Reading a nanobody interface with a TfoX N-terminal domain-containing protein

The surface this nanobody covers is a patch of strands and loops, where aromatic side chains and methionines lie among charged residues. It belongs to a TfoX N-terminal domain-containing protein from Microbacterium.

Target sequence: MVDHAARDRAHEAFDPIAQRYLARDGVDIGRMFGSEGLRVRGKVFAFVGFDGGLILKLPEARVDEISAEGWGTRMAMRGRPMREWAVLDVDELAHWDAAVGEAFAFVDELTE

Starting nanobody: QLQLVESGGGLVQPGGSLRLSCEASGFTVLIFFEGWYRQAPGKQRELVAYITSNDAIDYADSVKGRFTISRDNAKNTVYLQMNSLRPEDTAIYYCVKAVLTPSLTLQDYWGKGTPVTVSS

In silico complex, binder last:
């Protein structure tokens, strides 16, 4: 069951962060069902999932570290763990701003 | 390119049932969202039911308890079982998926739609 209250809280927290990144060169918002993703030169680095998790594209080692430190989890797709995607729930808001910056830097470097 | 083909729509009497299917074909992609939208004549398109990437399911209030979404990964097919159908369920039903392409883009794919008519 999708937690709509958690999703609303996540969007409230994400939107100010997203606004700050939109000022950067090459950053825009891409559409998706019921949500918007931050992109750098067309490549997505951060978005809020339908269940209120912040989903981030990060290096594999960083996803490992975040999981070990206990403030995020490795994203799974139909039970298949994703190498370079992490999920932070709304209870970890203190980490969101810095983590979005890490995702931006990672994807920005990939899009040269 | 991912292609979505809906089937199972048709004409049904109130109280009846239909099962919609959405079969995906094309190259393999990462799917973040799978769902069903509908659009009744003269109305805005509305989300009916969906499955998230972590297997959470939700429904529009108007269909809770009557509709059931399910997924068969082996057949690359998503189903919408529609029971206790009402005239207000009359609409074109669209299968939708939000996917991650290999080039790190999120894209929405829509089927062509399958019409459902509930006629008293």
């Amino acid at each position: 069951m999708v937690d709509h209250a958690a999703r609303d809280r996540a969007h409230e927290a994400f939107d100010p962060i997203a606004q700050r990144y939109l000022a950067r060169d090459g950053v825009d918002i891409g559409r998706m069902f019921g949500s918007e993703g931050l992109r750098v030169r067309g490549k997505v680095f951060a978005f809020v999932g339908f269940d209120g998790g912040l989903i981030l594209k990060l290096p594999e080692a960083r996803v490992d570290e975040i999981s070990a430190e206990g403030w995020g989890t490795r994203m799974a797709m139909r039970g298949r763990p994703m190498r370079e995607w992490a999920v932070l729930d709304v209870d970890e808001l203190a980490h969101w701003d810095a983590a979005v910056g890490e995702a931006f830097a990672f994807v920005d470097e990939l899009t040269e | 390119q991912l292609q979505l083909v809906e089937s199972g729509g048709g004409l049904v009497q109130p109280g009846g049932s239909l099962r919609l299917s959405c079969e995906a074909s094309g190259f393999t992609v990462l799917i973040f969202f799978e769902g069903w939208y509908r659009q009744a004549p003269g109305k805005q398109r509305e989300l009916v039911a969906y499955i998230t990437s972590n297997d959470a399911i939700d429904y529009a209030d108007s269909v809770k308890g009557r509709f059931t979404i399910s997924r068969d990964n082996a057949k690359n097919t998503v189903y919408l079982q529609m029971n206790s159908l009402r005239p207000e369920d009359t609409a074109i039903y669209y299968c939708v998926k939000a996917v991650l392409t290999p080039s790190l883009t999120l894209q929405d794919y829509w089927g062509k739609g399958t019409p459902v008519t509930v006629s008293s």

All structures here, and the effect of every mutation, are computed rather than measured. Numbering is sequential along each chain and follows no antibody scheme. Each candidate is built on and compared with the reference, the best design so far, which is initially the starting nanobody.

1. What is your call on F32L+A98R: keep, cut, or indifferent? Prediction: cut; binding worsens greatly. In the reference, F32 in CDR1 rests against target F47, M75 and M77, and A98 in CDR3 meets target F33. The candidate cannot be placed reliably on the target. A long, charged arginine may suit this oily patch poorly, but the pair does not separate the two mutations.

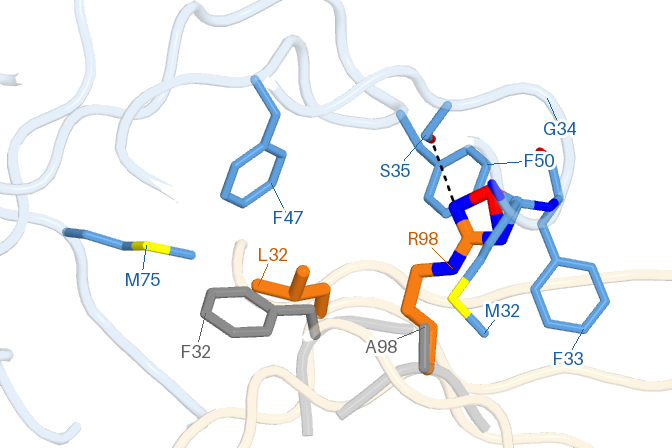
F32L+A98R near target F33, F47 and M75, with old side chains gray, new ones orange and target residues blue. These views use one predicted model apiece and draw its polar contacts as dashes; a bond that most other predictions lack is treated as absent in the text.

2. Does I31Q+F33L bind better or worse than the reference? Prediction: neither; it is about the same. In CDR1, position 31 only grazes target M77 and R78 either way, and leucine at 33 still meets target F33 and F50. Binder Y50 gains a hydrogen bond to target R7, while binder L106 and W110 lose target F47 and F33, respectively. A ring at 33 seems dispensable.

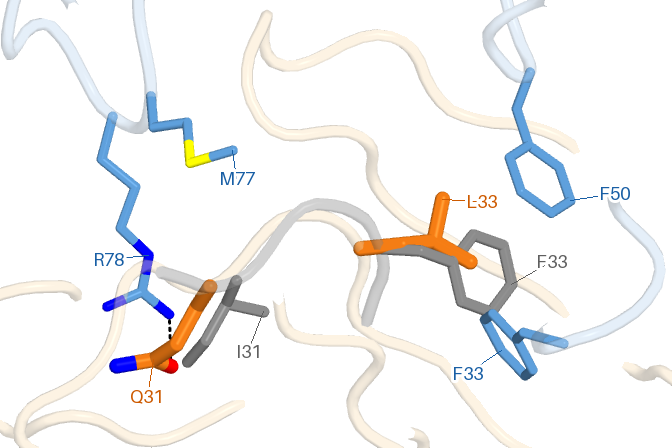
I31Q+F33L beside target F33, F50, M77 and R78.

3. How would E34Y+D108F change the interaction? Prediction: it would weaken it. E34 in CDR1 forms a salt bridge with target R78, and D108 in CDR3 lies against target M32 and F33. With both acids replaced, no dependable arrangement emerges. Losing the salt bridge is a plausible cause, though neither mutation is isolated.

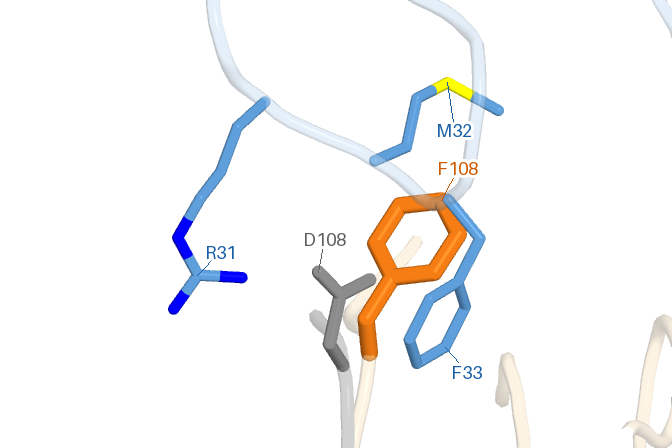
D108F laid onto the reference pose, near target R31, M32 and F33.

4. How does T105A+Y109F stack up against the reference? Prediction: roughly level. In CDR3, position 105 just brushes target G42 before and after, and 109 has no consistent partner. The lost hydroxyl groups apparently do little at the interface.

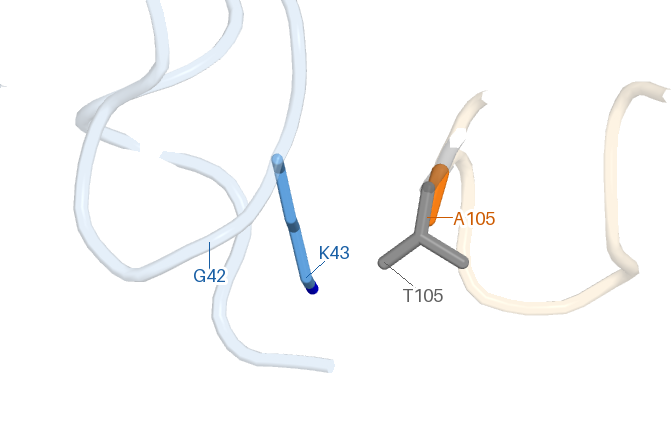
T105A beside target G42 and K43.

5. With L30Y+Y50F, would the complex be more or less stable? Prediction: about equally stable. Position 30 in CDR1 keeps target M77 and M82, and position 50 in CDR2 keeps target V2 and F50. Each replacement seems to supply comparable nonpolar surface.

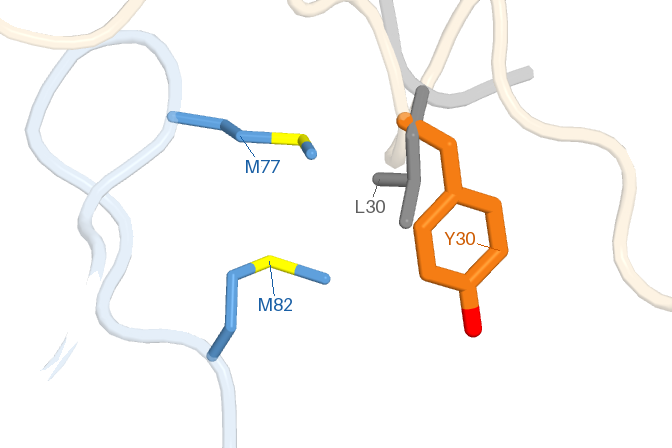
L30Y beside target M77 and M82.

6. Does L106R+D108Y make the association less stable? Prediction: yes, far less stable. In the reference CDR3, L106 nestles among target M32, V44 and F47, while D108 meets target M32 and F33. The candidate has no trustworthy pose. Burying a charge among nonpolar groups is costly, which makes arginine a suspect, although this pair alone cannot assign blame.

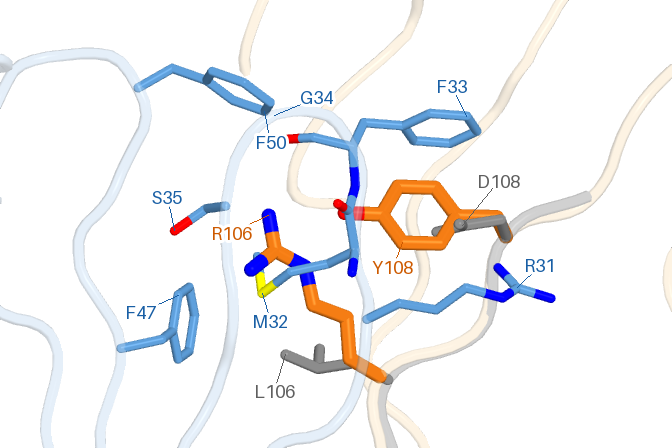
L106R+D108Y laid onto the reference pose, near target M32, F33 and F47.

7. Keep, cut, or indifferent on K97L+A98L? Prediction: indifferent; binding is flat. In CDR3, leucine at 97 removes a positive charge near target R78 and skims target F33. Leucine at 98 keeps target F33 and adds M32, so some nonpolar bulk fits there. Losses may offset these gains: binder N73 gives up its hydrogen bond to target R78, and binder L106 leaves target F47.

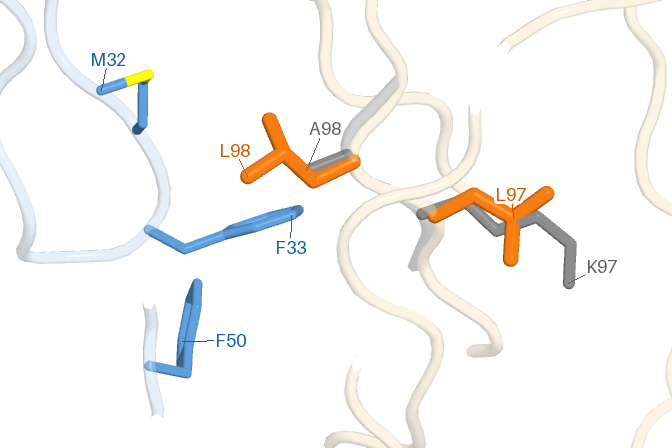
K97L+A98L near target M32, F33 and F50.

8. Suppose you are ordering F32L+N54D: does it bind better or worse? Prediction: about the same. Binder L32 keeps target F47 and trades M75 and M77 for M32. In CDR2, position 54 exchanges a hydrogen bond to target D51 for a like charge beside it, and binder L106 loses target F47. Tolerance of leucine here points toward A98R as the trouble in candidate 1.

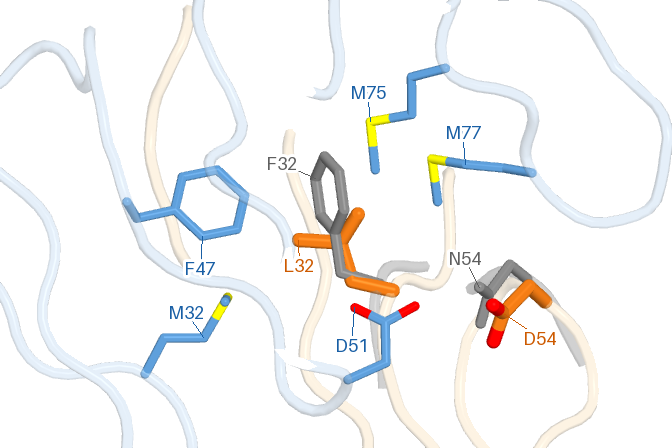
F32L+N54D with target M32, F47, D51, M75 and M77.

9. What would L100I do to the interaction? Prediction: it would strengthen it. Leucine at this CDR3 position touches target W85, whereas isoleucine reaches both W85 and F47. Binder F32, T52 and L104 gain target M32, F50 and W85, respectively, though binder L106 loses F47. Branching closer to the backbone probably improves the fit without adding size. This candidate becomes the reference.

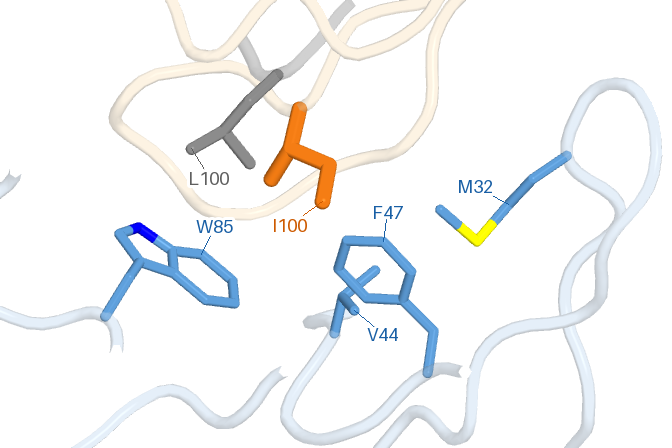
L100I among target M32, V44, F47 and W85.

10. Where does L104D stand against the reference? Prediction: behind it. L104 in CDR3 sits against target K43, K57, W85 and V107, with its backbone hydrogen-bonded to that of V44. Aspartate forms a salt bridge with target K57, but loses the other partners and approaches the target's acidic E84, and the binder shifts. The ion pair apparently cannot repay the lost packing and backbone bond.

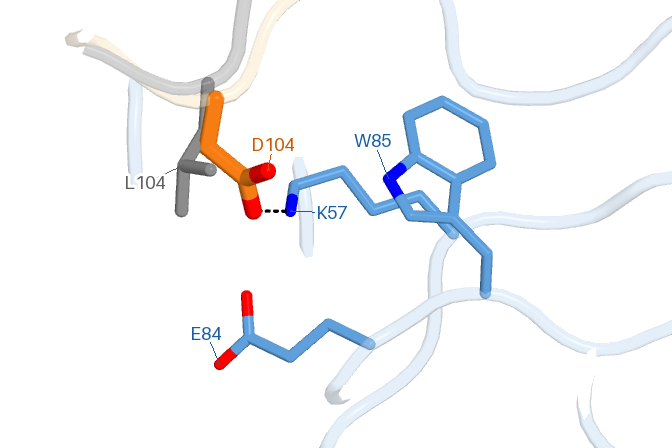
L104D near target K57, E84 and W85, with the old binder laid onto the new pose.

11. If S103T goes in, is the complex more or less stable? Prediction: about equally stable. This CDR3 residue hydrogen-bonds to target K43 through its backbone, which threonine does too. The extra methyl group finds no new partner.

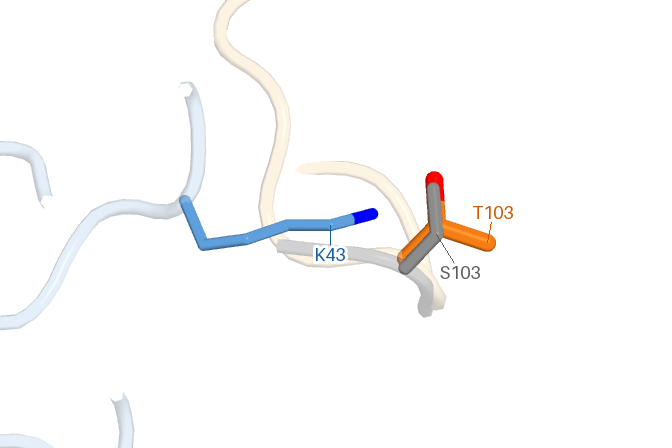
S103T beside target K43.

12. Does D108Y destabilize the association? Prediction: no, stability is about the same. Tyrosine stays against target F33 and adds hydrogen bonds to the backbone of target R31 and M32, while binder I100 gains M32. The contacts do not explain why this brings no benefit. The result does cast suspicion on L106R in candidate 6 and, less directly, E34Y in candidate 3.

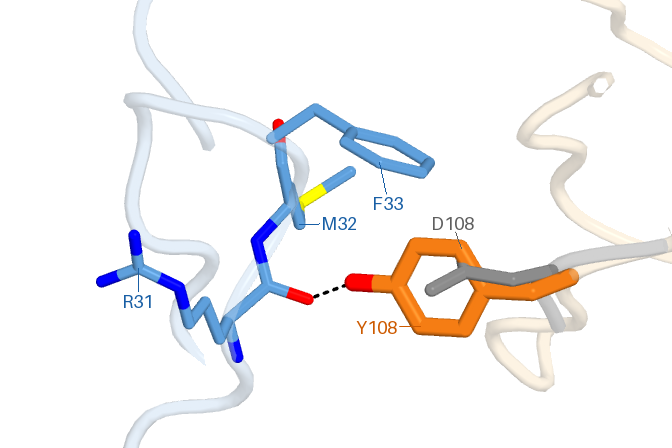
D108Y beside target R31, M32 and F33.

13. What is the call on S103R+L104G: keep, cut, or indifferent? Prediction: cut; binding worsens sharply. Binder R103 loses the backbone bond to target K43 and brings a like charge near it. Glycine at 104 makes backbone hydrogen bonds to target K57 and W85, but has no side chain to fill leucine's place. The binder shifts, and its E34 loses the salt bridge to target R78. The missing leucine is a likely contributor, given candidate 10.

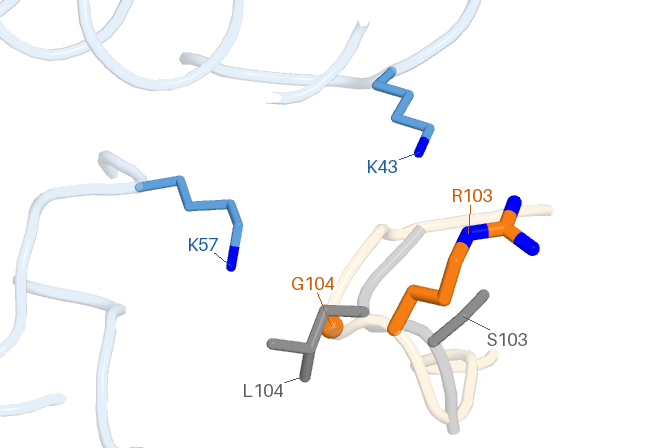
S103R+L104G near target K43 and K57, with the old binder laid onto the new pose.

14. Would D58I+L104A bind better or worse than the reference? Prediction: much worse. D58 in CDR2 touches target V2 and hydrogen-bonds to H4, a bond that isoleucine's side chain cannot make. Alanine at 104 removes most of the bulk that meets target K43, K57, W85 and V107. No reliable complex emerges, and either loss could matter.

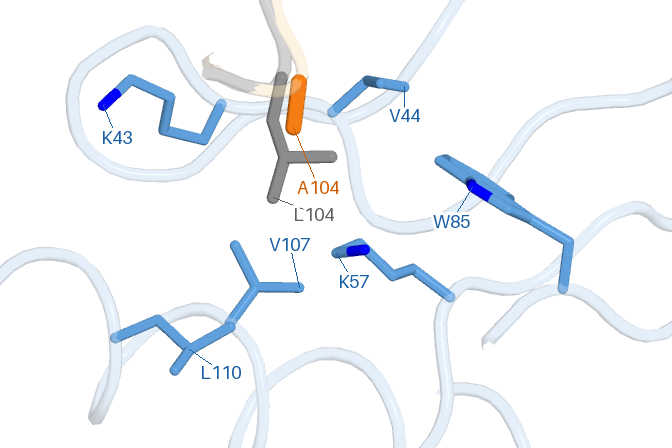
L104A among target K43, V44, K57, W85 and V107.

15. How would I31R+F33Y alter the interaction? Prediction: it would weaken it. Binder position 31 trades contact with target M77 for a positive charge near target R78, which loses its hydrogen bond to binder N76. Binder Y33 keeps target F33 and F50, adding M32 and a hydrogen bond to the F50 backbone. Repulsion may outweigh those gains, though the tyrosine could also carry a cost.

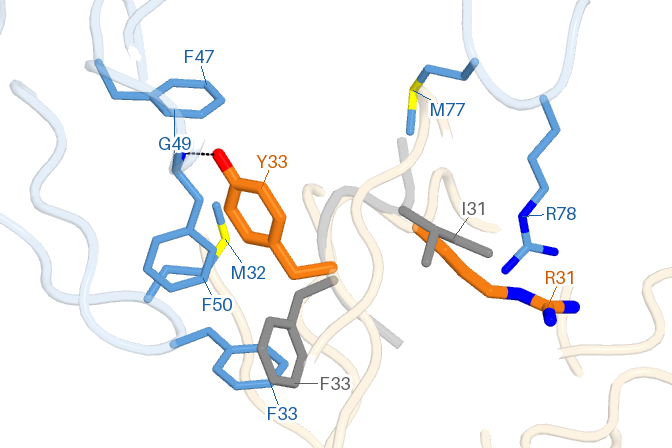
I31R+F33Y with target M32, F33, F50, M77 and R78.

16. How does F32I+N54S compare with the reference? Prediction: ahead of it. Binder F32 now lies against target M32 and F50; isoleucine keeps both and adds F47. Serine at 54 preserves the hydrogen bond to target D51, and binder T52 gains one to the same acid, although binder S53 loses target M77 and R78. Nonpolar fit, polar bonding or both may be responsible. Both mutations pass into the new reference.

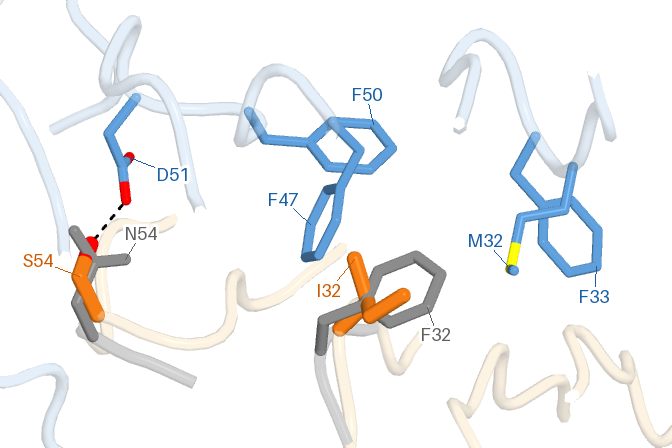
F32I+N54S with target M32, F47, F50 and D51.

17. Would I100D leave the complex more or less stable? Prediction: far less stable. Binder I100 is tucked against target V44, F47 and W85, and the aspartate candidate finds no convincing placement. A carboxylate there would presumably shed water with no countercharge to compensate.

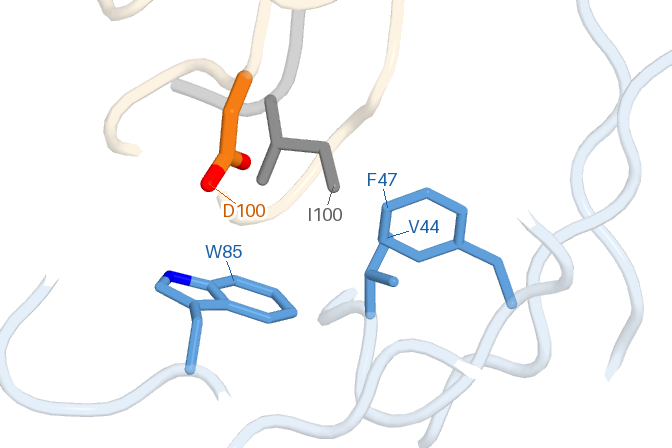
I100D laid onto the reference pose, among target V44, F47 and W85.

18. Does S103R+T105R make the association less stable? Prediction: no, it becomes more stable. Where binder T105 hardly reaches target G42, arginine lies against it and hydrogen-bonds to the backbone of target R41 and G42. Binder R103 loses its backbone bond and only skims target K43 and E112. Binder Y50 gains a hydrogen bond to target R7, and target F47 passes from binder I100 to L106. The contacts suggest R105 as the contributor, but no candidate isolates it. Both mutations are kept.

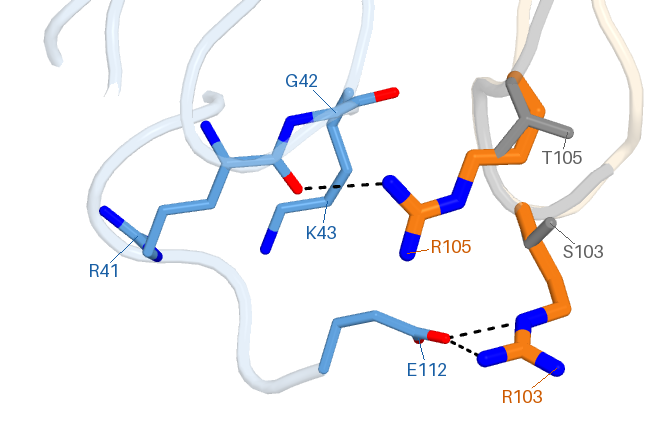
S103R+T105R beside target R41, G42, K43 and E112.

The best design is candidate 18, which carries F32I+N54S+L100I+S103R+T105R and is predicted to bind far better than the start.

Final sequence: QLQLVESGGGLVQPGGSLRLSCEASGFTVLIIFEGWYRQAPGKQRELVAYITSSDAIDYADSVKGRFTISRDNAKNTVYLQMNSLRPEDTAIYYCVKAVITPRLRLQDYWGKGTPVTVSS

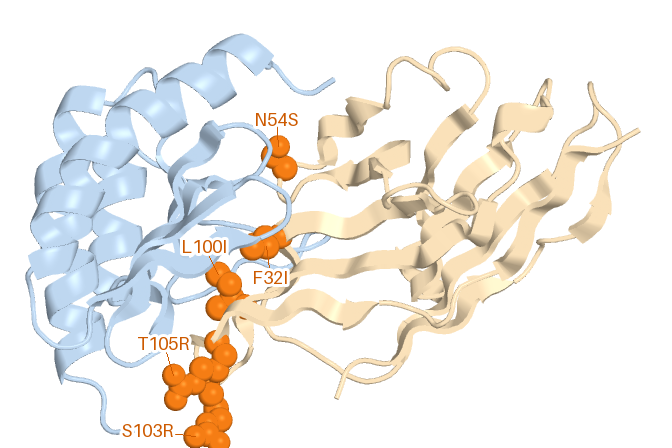
The whole final complex, target pale blue and binder pale orange, with side chains that differ from the start as orange spheres.

What does this target want from a binder? The predictions favor nonpolar CDR3 side chains against target M32, V44, F47 and W85: isoleucine at 100, and leucine at 104 and 106. In CDR1, they favor hydrophobic residues at 32 and 33, facing target F33, F47 and F50. Around this core, the favored design pairs binder E34 with target R78, small hydrogen-bonding residues at 52 and 54 with target D51, binder D58 with target H4, and binder R105 with the backbone of target R41 and G42. Binder positions 30, 50, 108 and 109 appear more permissive.

The predictions disfavor aspartate at binder 100 or 104. On the weaker evidence of paired mutations, they also disfavor shrinking 104, replacing the acid at 34, and placing arginine at 31, 98 or 106. Charge appears most welcome at the rim, where it can find a polar partner and leave the nonpolar core intact.